Target, sarcosine oxidase subunit gamma from Alphaproteobacteria: MFKLIPQMPLGGVSKSWAGLNIAEVFSGELVSVAFDDDNSKKLNTRFKKKYGVVPPGPNTFVSIQGGSAFWSGQNQLMLLLDGENINADKDVAIKLDGLAYTSLQSDSWASLTVGGERVYDVLERFTALDLRQPRDGFAARSSAHHMAVFILKLSKTKFHLLTPRSSAQSFYDALCHTADNVI

Starting binder, a 125-residue nanobody (VHH): EVQLQASGGGFVQPGGSLRLSCAASGYDLSGSRMGWFRQAPGKEREFVSAISSSSPPRTYYADSVKGRFTISRDNSKNTVYLQMNSLRAEDTATYYCAPLLVAWFETDPELYPYWGQGTQVTVSS

The site on the target combined strand residues, including Ser63, Leu80, Leu81, Thr113, Leu154, Lys158 and His160, with loops spanning Val25 to Gly28, Ile64 to Gly67 and Asp82 to Glu84. Numbering runs sequentially along each chain and follows no antibody scheme.

All structures and outcomes here were computed, not measured. Each variant was compared with the parent sequence, meaning the best design up to that point.

## Variant 1: Pro113→Ala

Pro113→Ala, in the binder's CDR3, underperformed the starting design in silico and was dropped. Neither sequence could be placed on the target with confidence, so there were no contacts to explain the difference.

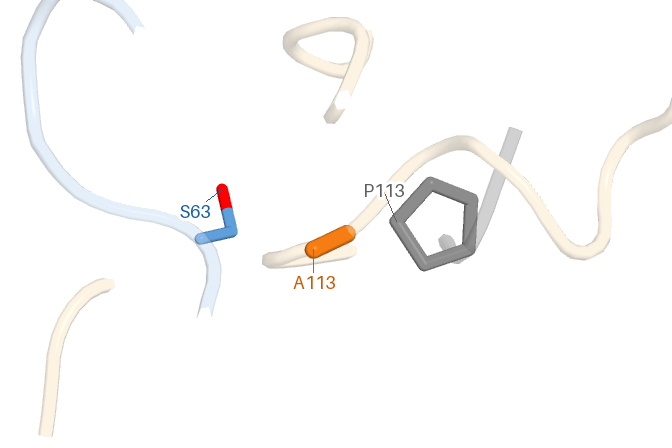
Pro113→Ala near target Ser63, with the old side chain in gray, the new one in orange and the target in blue. Throughout, dashed lines are the polar contacts of just the one model drawn; a bond that most other predictions lack is treated as absent in the text.

## Variant 2: Leu100→Pro

With Leu100→Pro in CDR3, the nanobody was far more likely to bind, by the model. It now adopted a defined pose, although Pro100 itself made no lasting contact with the target. Proline restricts backbone rotation, so it may have held CDR3 in a shape that presented other residues to the site. This variant became the parent sequence.

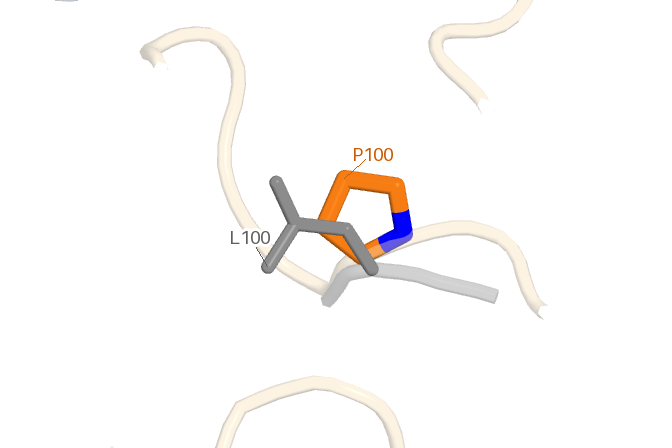
Leu100→Pro, with no target residue near enough to be shown.

## Variant 3: Tyr27→Leu + Trp104→Thr

Tyr27→Leu + Trp104→Thr was predicted to be highly deleterious and was discarded. In the parent sequence, Tyr27 of CDR1 lay against target Gln65, while Trp104 of CDR3 covered target Val25, Ser27, Thr113, Leu154 and His160. The variant no longer docked reliably. Loss of broad aromatic packing is a plausible cause, but the effects of the two mutations could not be separated.

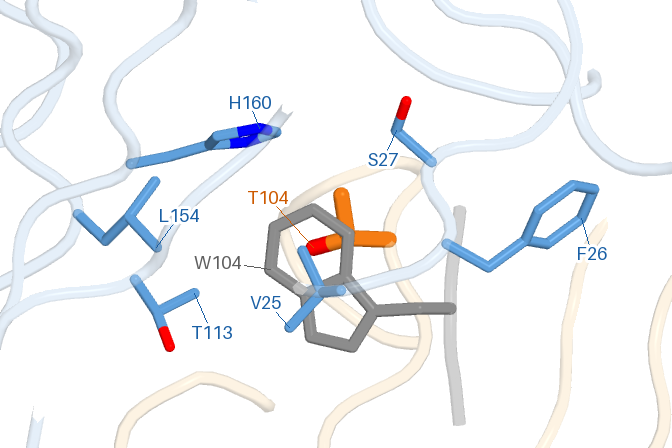
Trp104→Thr among target Val25, Phe26, Ser27, Thr113, Leu154 and His160.

## Variant 4: Arg33→Ala

The CDR1 mutation Arg33→Ala underperformed by a wide margin in silico. Arg33 had packed against target Asp82 and formed a salt bridge with it, whereas alanine only grazed it. Binder Ala103 gained contact with that aspartate, and binder Asp28 lost its backbone hydrogen bond to target Gln65. The aspartate probably needed a positive partner, for which a methyl group could not substitute. Arg33 stayed.

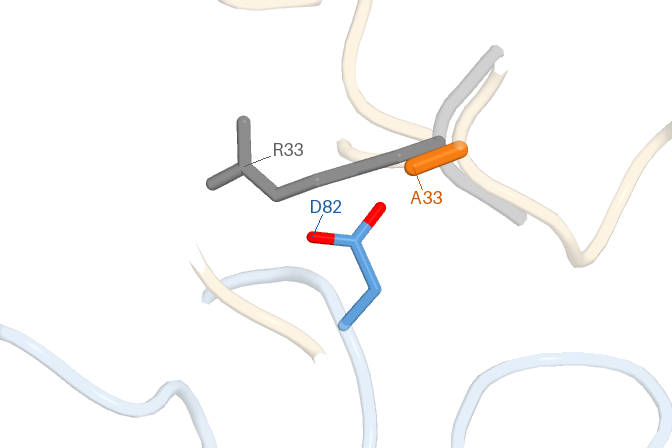
Arg33→Ala beside target Asp82.

## Variant 5: Glu106→Asp

Glu106→Asp in CDR3 was predicted to be harmful and was not kept. The shorter acid preserved the salt bridge to target Lys158, and binder Asp108 also paired with that lysine. These contacts did not explain the decline, but they showed that an added salt bridge need not improve a design.

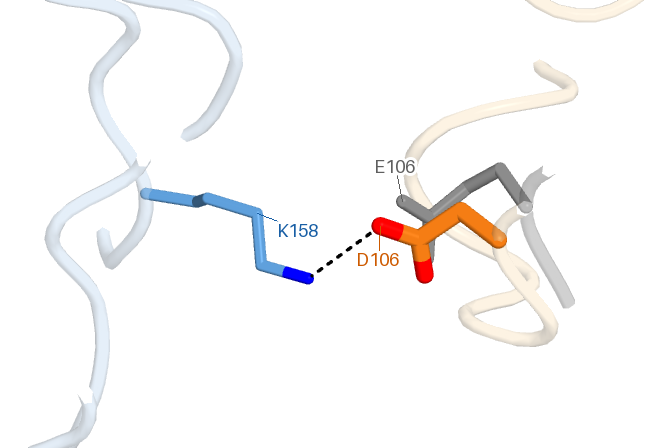
Glu106→Asp next to target Lys158.

## Variant 6: Pro113→Ile

The prediction for Pro113→Ile in CDR3 was roughly neutral. Proline had made no consistent target contact, and isoleucine only brushed target Ser63. Binder Ala103 gained packing on target Asp82, while hydrogen bonds from binder Ser32 to target Gly66 and from the binder's Ser53 backbone to Asp82 disappeared. With no net benefit, the parent sequence stood.

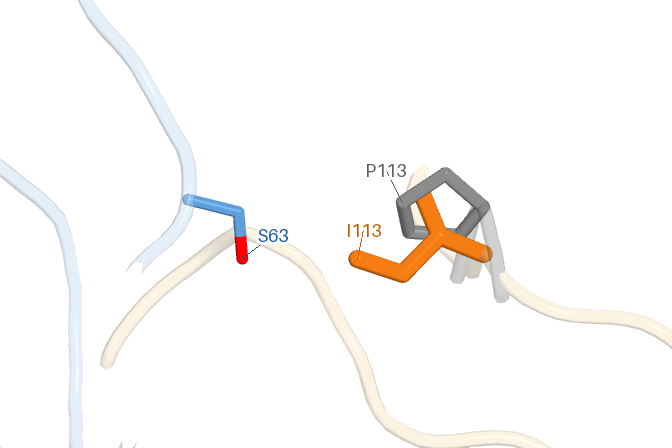
Pro113→Ile near target Ser63.

## Variant 7: Tyr114→Asn

Tyr114→Asn, at the end of CDR3, left the nanobody about as likely to bind, by the model. Packing against target Ser63 gave way to a hydrogen bond with it, and binder Trp104 lost contact with target Leu154. A serine can accommodate either a neighbouring ring or a polar amide, which may be why the exchange mattered little. Tyr114 was retained.

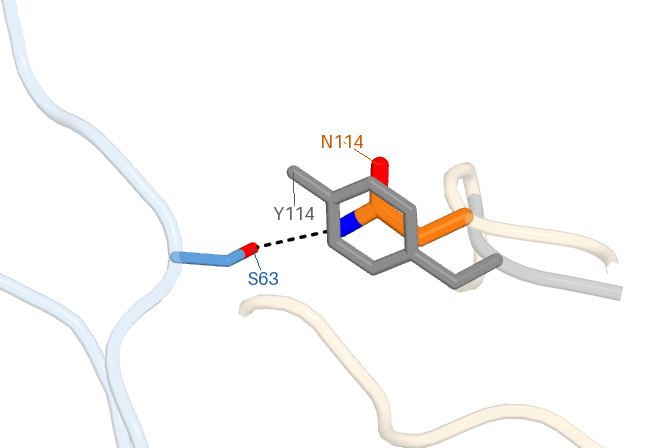
Tyr114→Asn alongside target Ser63.

## Variant 8: Leu101→Arg

Leu101→Arg in CDR3 outperformed the parent sequence in silico. Leucine had rested on target Phe61. Arginine kept that contact, reached target Leu154 and donated a hydrogen bond to its backbone. The gain probably reflected arginine's dual character, with a hydrocarbon stem that can pack much as leucine does and a polar tip that can engage a carbonyl. The mutation was carried forward with Pro100.

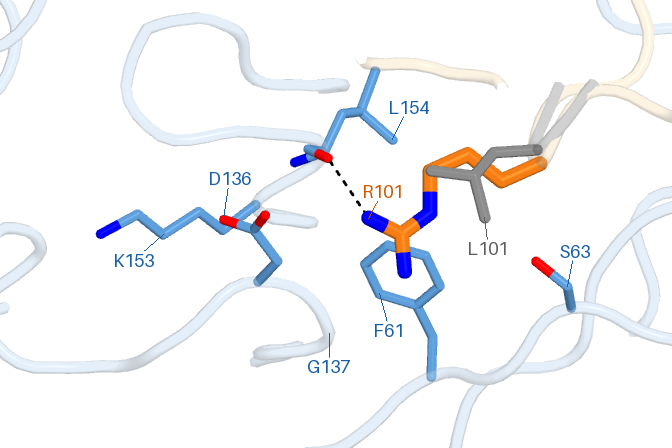
Leu101→Arg with surrounding target residues, including Phe61, Ser63, Lys153 and Leu154.

## Variant 9: Gly31→Ile + Pro113→Ala

Together, Gly31→Ile + Pro113→Ala were predicted to be beneficial, and both entered the parent sequence. In CDR1, Gly31 had only skimmed target Gly66 and Asp82, whereas isoleucine packed against Gln65 and Gly66. In CDR3, Ala113 gave up proline's faint contact with target Ser63.

Elsewhere, the backbone of binder Gly26 gained a hydrogen bond to target Gln65, and binder Arg58 settled against target Phe26 and Glu84. Binder Arg101 stopped packing on target Phe61 and Leu154, as did binder Tyr114 on Ser63. The new isoleucine may have improved the fit to the target loop, but neither mutation could take sole credit: Pro113→Ala had been tested alone only in the starting design.

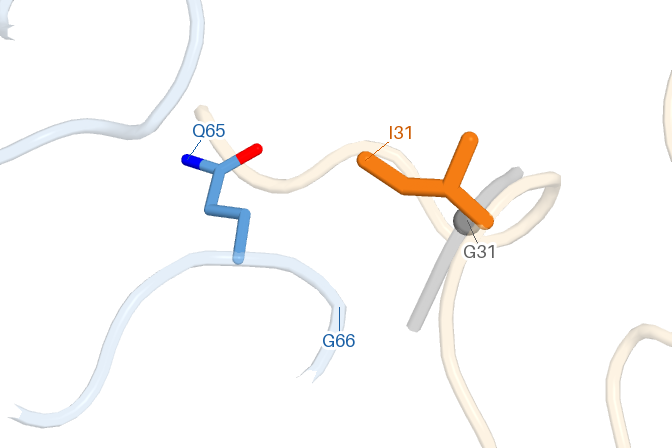
Gly31→Ile beside target Gln65 and Gly66.

## Variant 10: Val102→Thr

Val102→Thr in CDR3 was predicted to be harmless, though it offered no gain and was not adopted. Valine had leaned on target Leu154, while the similarly sized but more polar threonine made only a glancing contact with target Gly67. The valine's hydrophobic contact therefore seemed to contribute little.

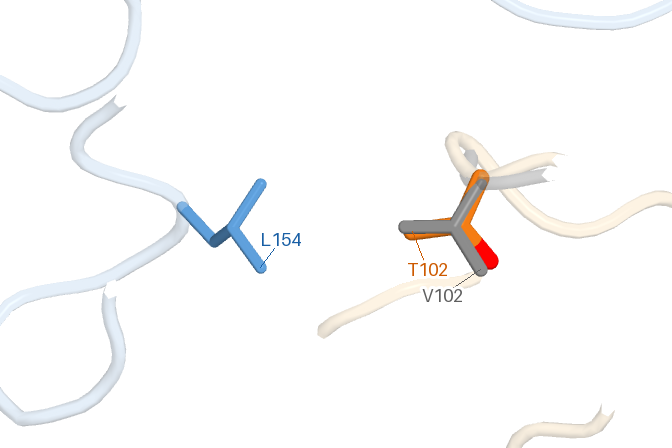
Val102→Thr near target Leu154.

## Variant 11: Tyr27→Arg + Ser32→Arg

The CDR1 pair Tyr27→Arg + Ser32→Arg made the nanobody much less likely to bind, by the model, and was rejected. Tyr27 had packed against target Gln65, and Ser32 had hydrogen-bonded to the backbone of target Gly66. With the arginines, no dependable pose emerged. Long, positive side chains may have been hard to fit against this uncharged loop, although either mutation or both could have been responsible.

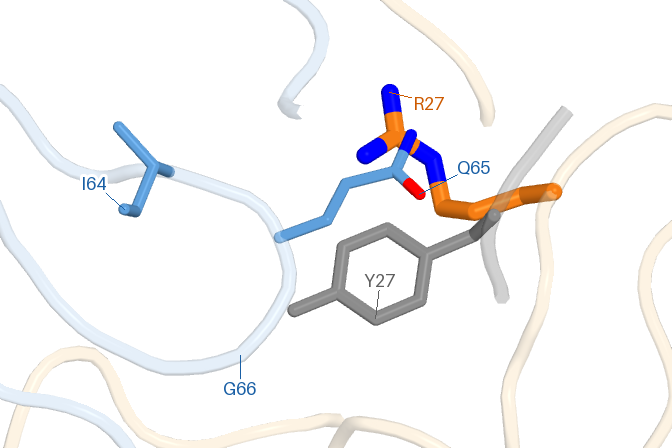
Tyr27→Arg, with the variant laid onto the earlier design's pose, near target Ile64, Gln65 and Gly66.

## Variant 12: Trp104→His

In silico, Trp104→His in CDR3 performed about as well as the parent sequence. Histidine kept tryptophan's contacts with target Val25, Ser27, Thr113 and His160, but not those with Leu80 and Leu154. Binder Glu106 gained packing on target Lys158. Packing of binder Ser54 on target Gly83 and binder Arg58 on target Glu84 was lost, as was the backbone hydrogen bond between binder Ala103 and target Gly28. A smaller aromatic ring appeared sufficient for this partly polar patch, but Trp104 remained in place.

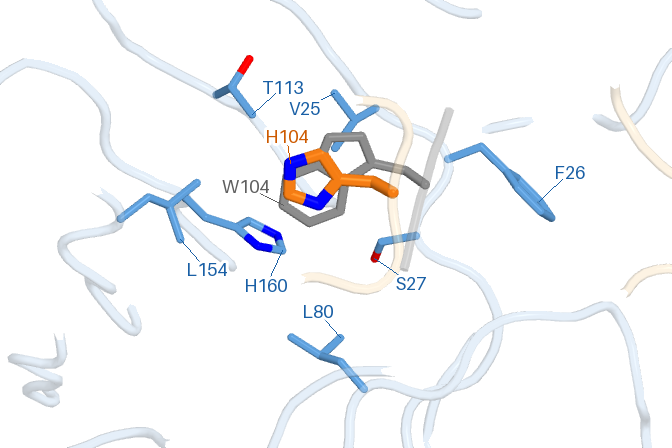
Trp104→His among target Val25, Phe26, Ser27, Leu80, Thr113, Leu154 and His160.

## Variant 13: Ser53→Thr

Ser53→Thr in CDR2 was predicted to be very harmful and was set aside. Serine had hydrogen-bonded to target Asp82 through its backbone and its hydroxyl, whereas threonine scarcely met Asp82 and Gly83. Binder Ser54 came away from target Gly83 and Glu84, and binder Arg58 from target Phe26, although binder Ala103 gained contact with Asp82. Threonine also carries a hydroxyl, so its extra methyl group probably disturbed a close fit.

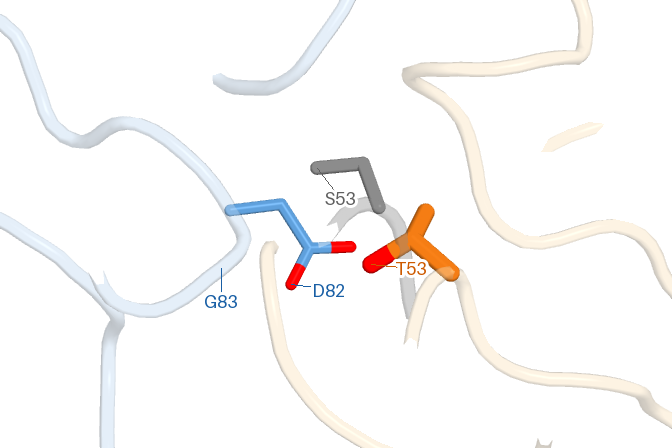
Ser53→Thr next to target Asp82 and Gly83.

## Variant 14: Ser53→Tyr

Ser53→Tyr greatly underperformed in silico, so serine was kept. Tyrosine packed against target Asp82 and Gly83 and hydrogen-bonded to the Asp82 backbone, in place of serine's original bonds. Binder Ala103 gained contacts with target Ser27 and Asp82, but binder Ser54 and Arg58 lost the same packing as with threonine. Both results suggested that extra bulk at position 53 displaced CDR2, even when the new side chain found contacts of its own.

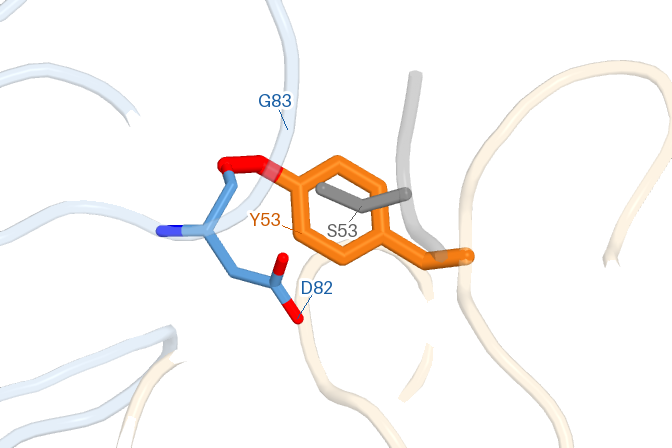
Ser53→Tyr beside target Asp82 and Gly83.

## Variant 15: Ser32→Gln

Ser32→Gln in CDR1 was predicted to be deleterious and was not carried forward. Glutamine preserved the hydrogen bond to the backbone of target Gly66. However, binder Arg58 lost contact with target Phe26, and binder Ala103 lost its packing on target Leu81 and its backbone bond to Gly28. Making the same bond with a longer side chain may have shifted the other binding loops.

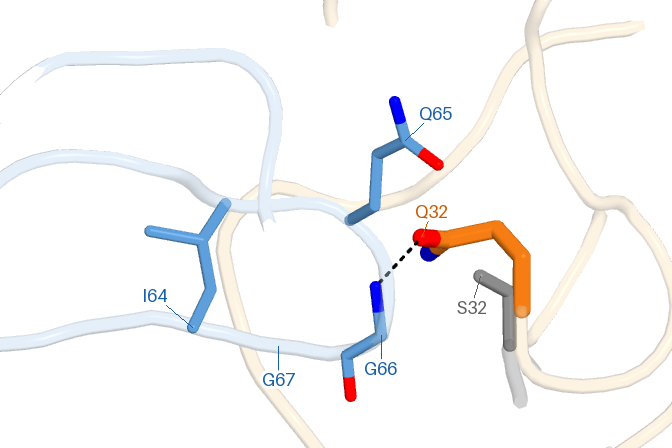
Ser32→Gln along target Ile64, Gln65, Gly66 and Gly67.

## The resulting design and what the target favored

The best design was variant 9, which differed from the start by Gly31→Ile + Leu100→Pro + Leu101→Arg + Pro113→Ala. It far outperformed the starting nanobody in silico and had a confidently predicted interface.

Final sequence: EVQLQASGGGFVQPGGSLRLSCAASGYDLSISRMGWFRQAPGKEREFVSAISSSSPPRTYYADSVKGRFTISRDNSKNTVYLQMNSLRAEDTATYYCAPPRVAWFETDPELYAYWGQGTQVTVSS

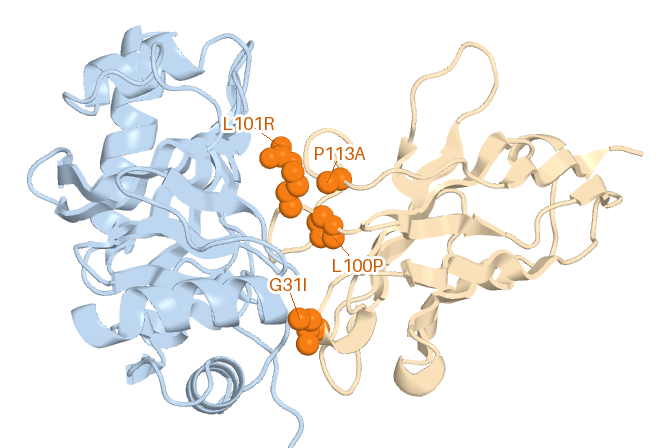
The whole final complex, with the target in pale blue, the binder in pale orange and side chains that differ from the start as orange spheres.

Around target Asp82, the predictions favored a positive charge and a close polar fit, supplied by the salt bridge from binder Arg33 and the hydrogen bonds from the small Ser53. Binder Arg58 paired with target Glu84 nearby, though it was never mutated. Along target Gln65 and Gly66, the preferred CDR1 had a short hydrogen-bond donor at position 32 and packing from Tyr27 and Ile31, two positions changed only in paired mutations.

In CDR3, the predictions favored proline at 100, probably for loop shape, and arginine at 101, reaching the backbone of target Leu154. An aromatic ring at 104 covered the patch around target Val25 and His160, with tryptophan and histidine serving about equally. Binder positions 102 and 114 tolerated the polar replacements tried.

By the model, the binder changes to avoid were removing the Arg33 side chain, enlarging Ser53 or Ser32, shortening Glu106, replacing the rings at 27 and 104 together, and placing arginines at both 27 and 32.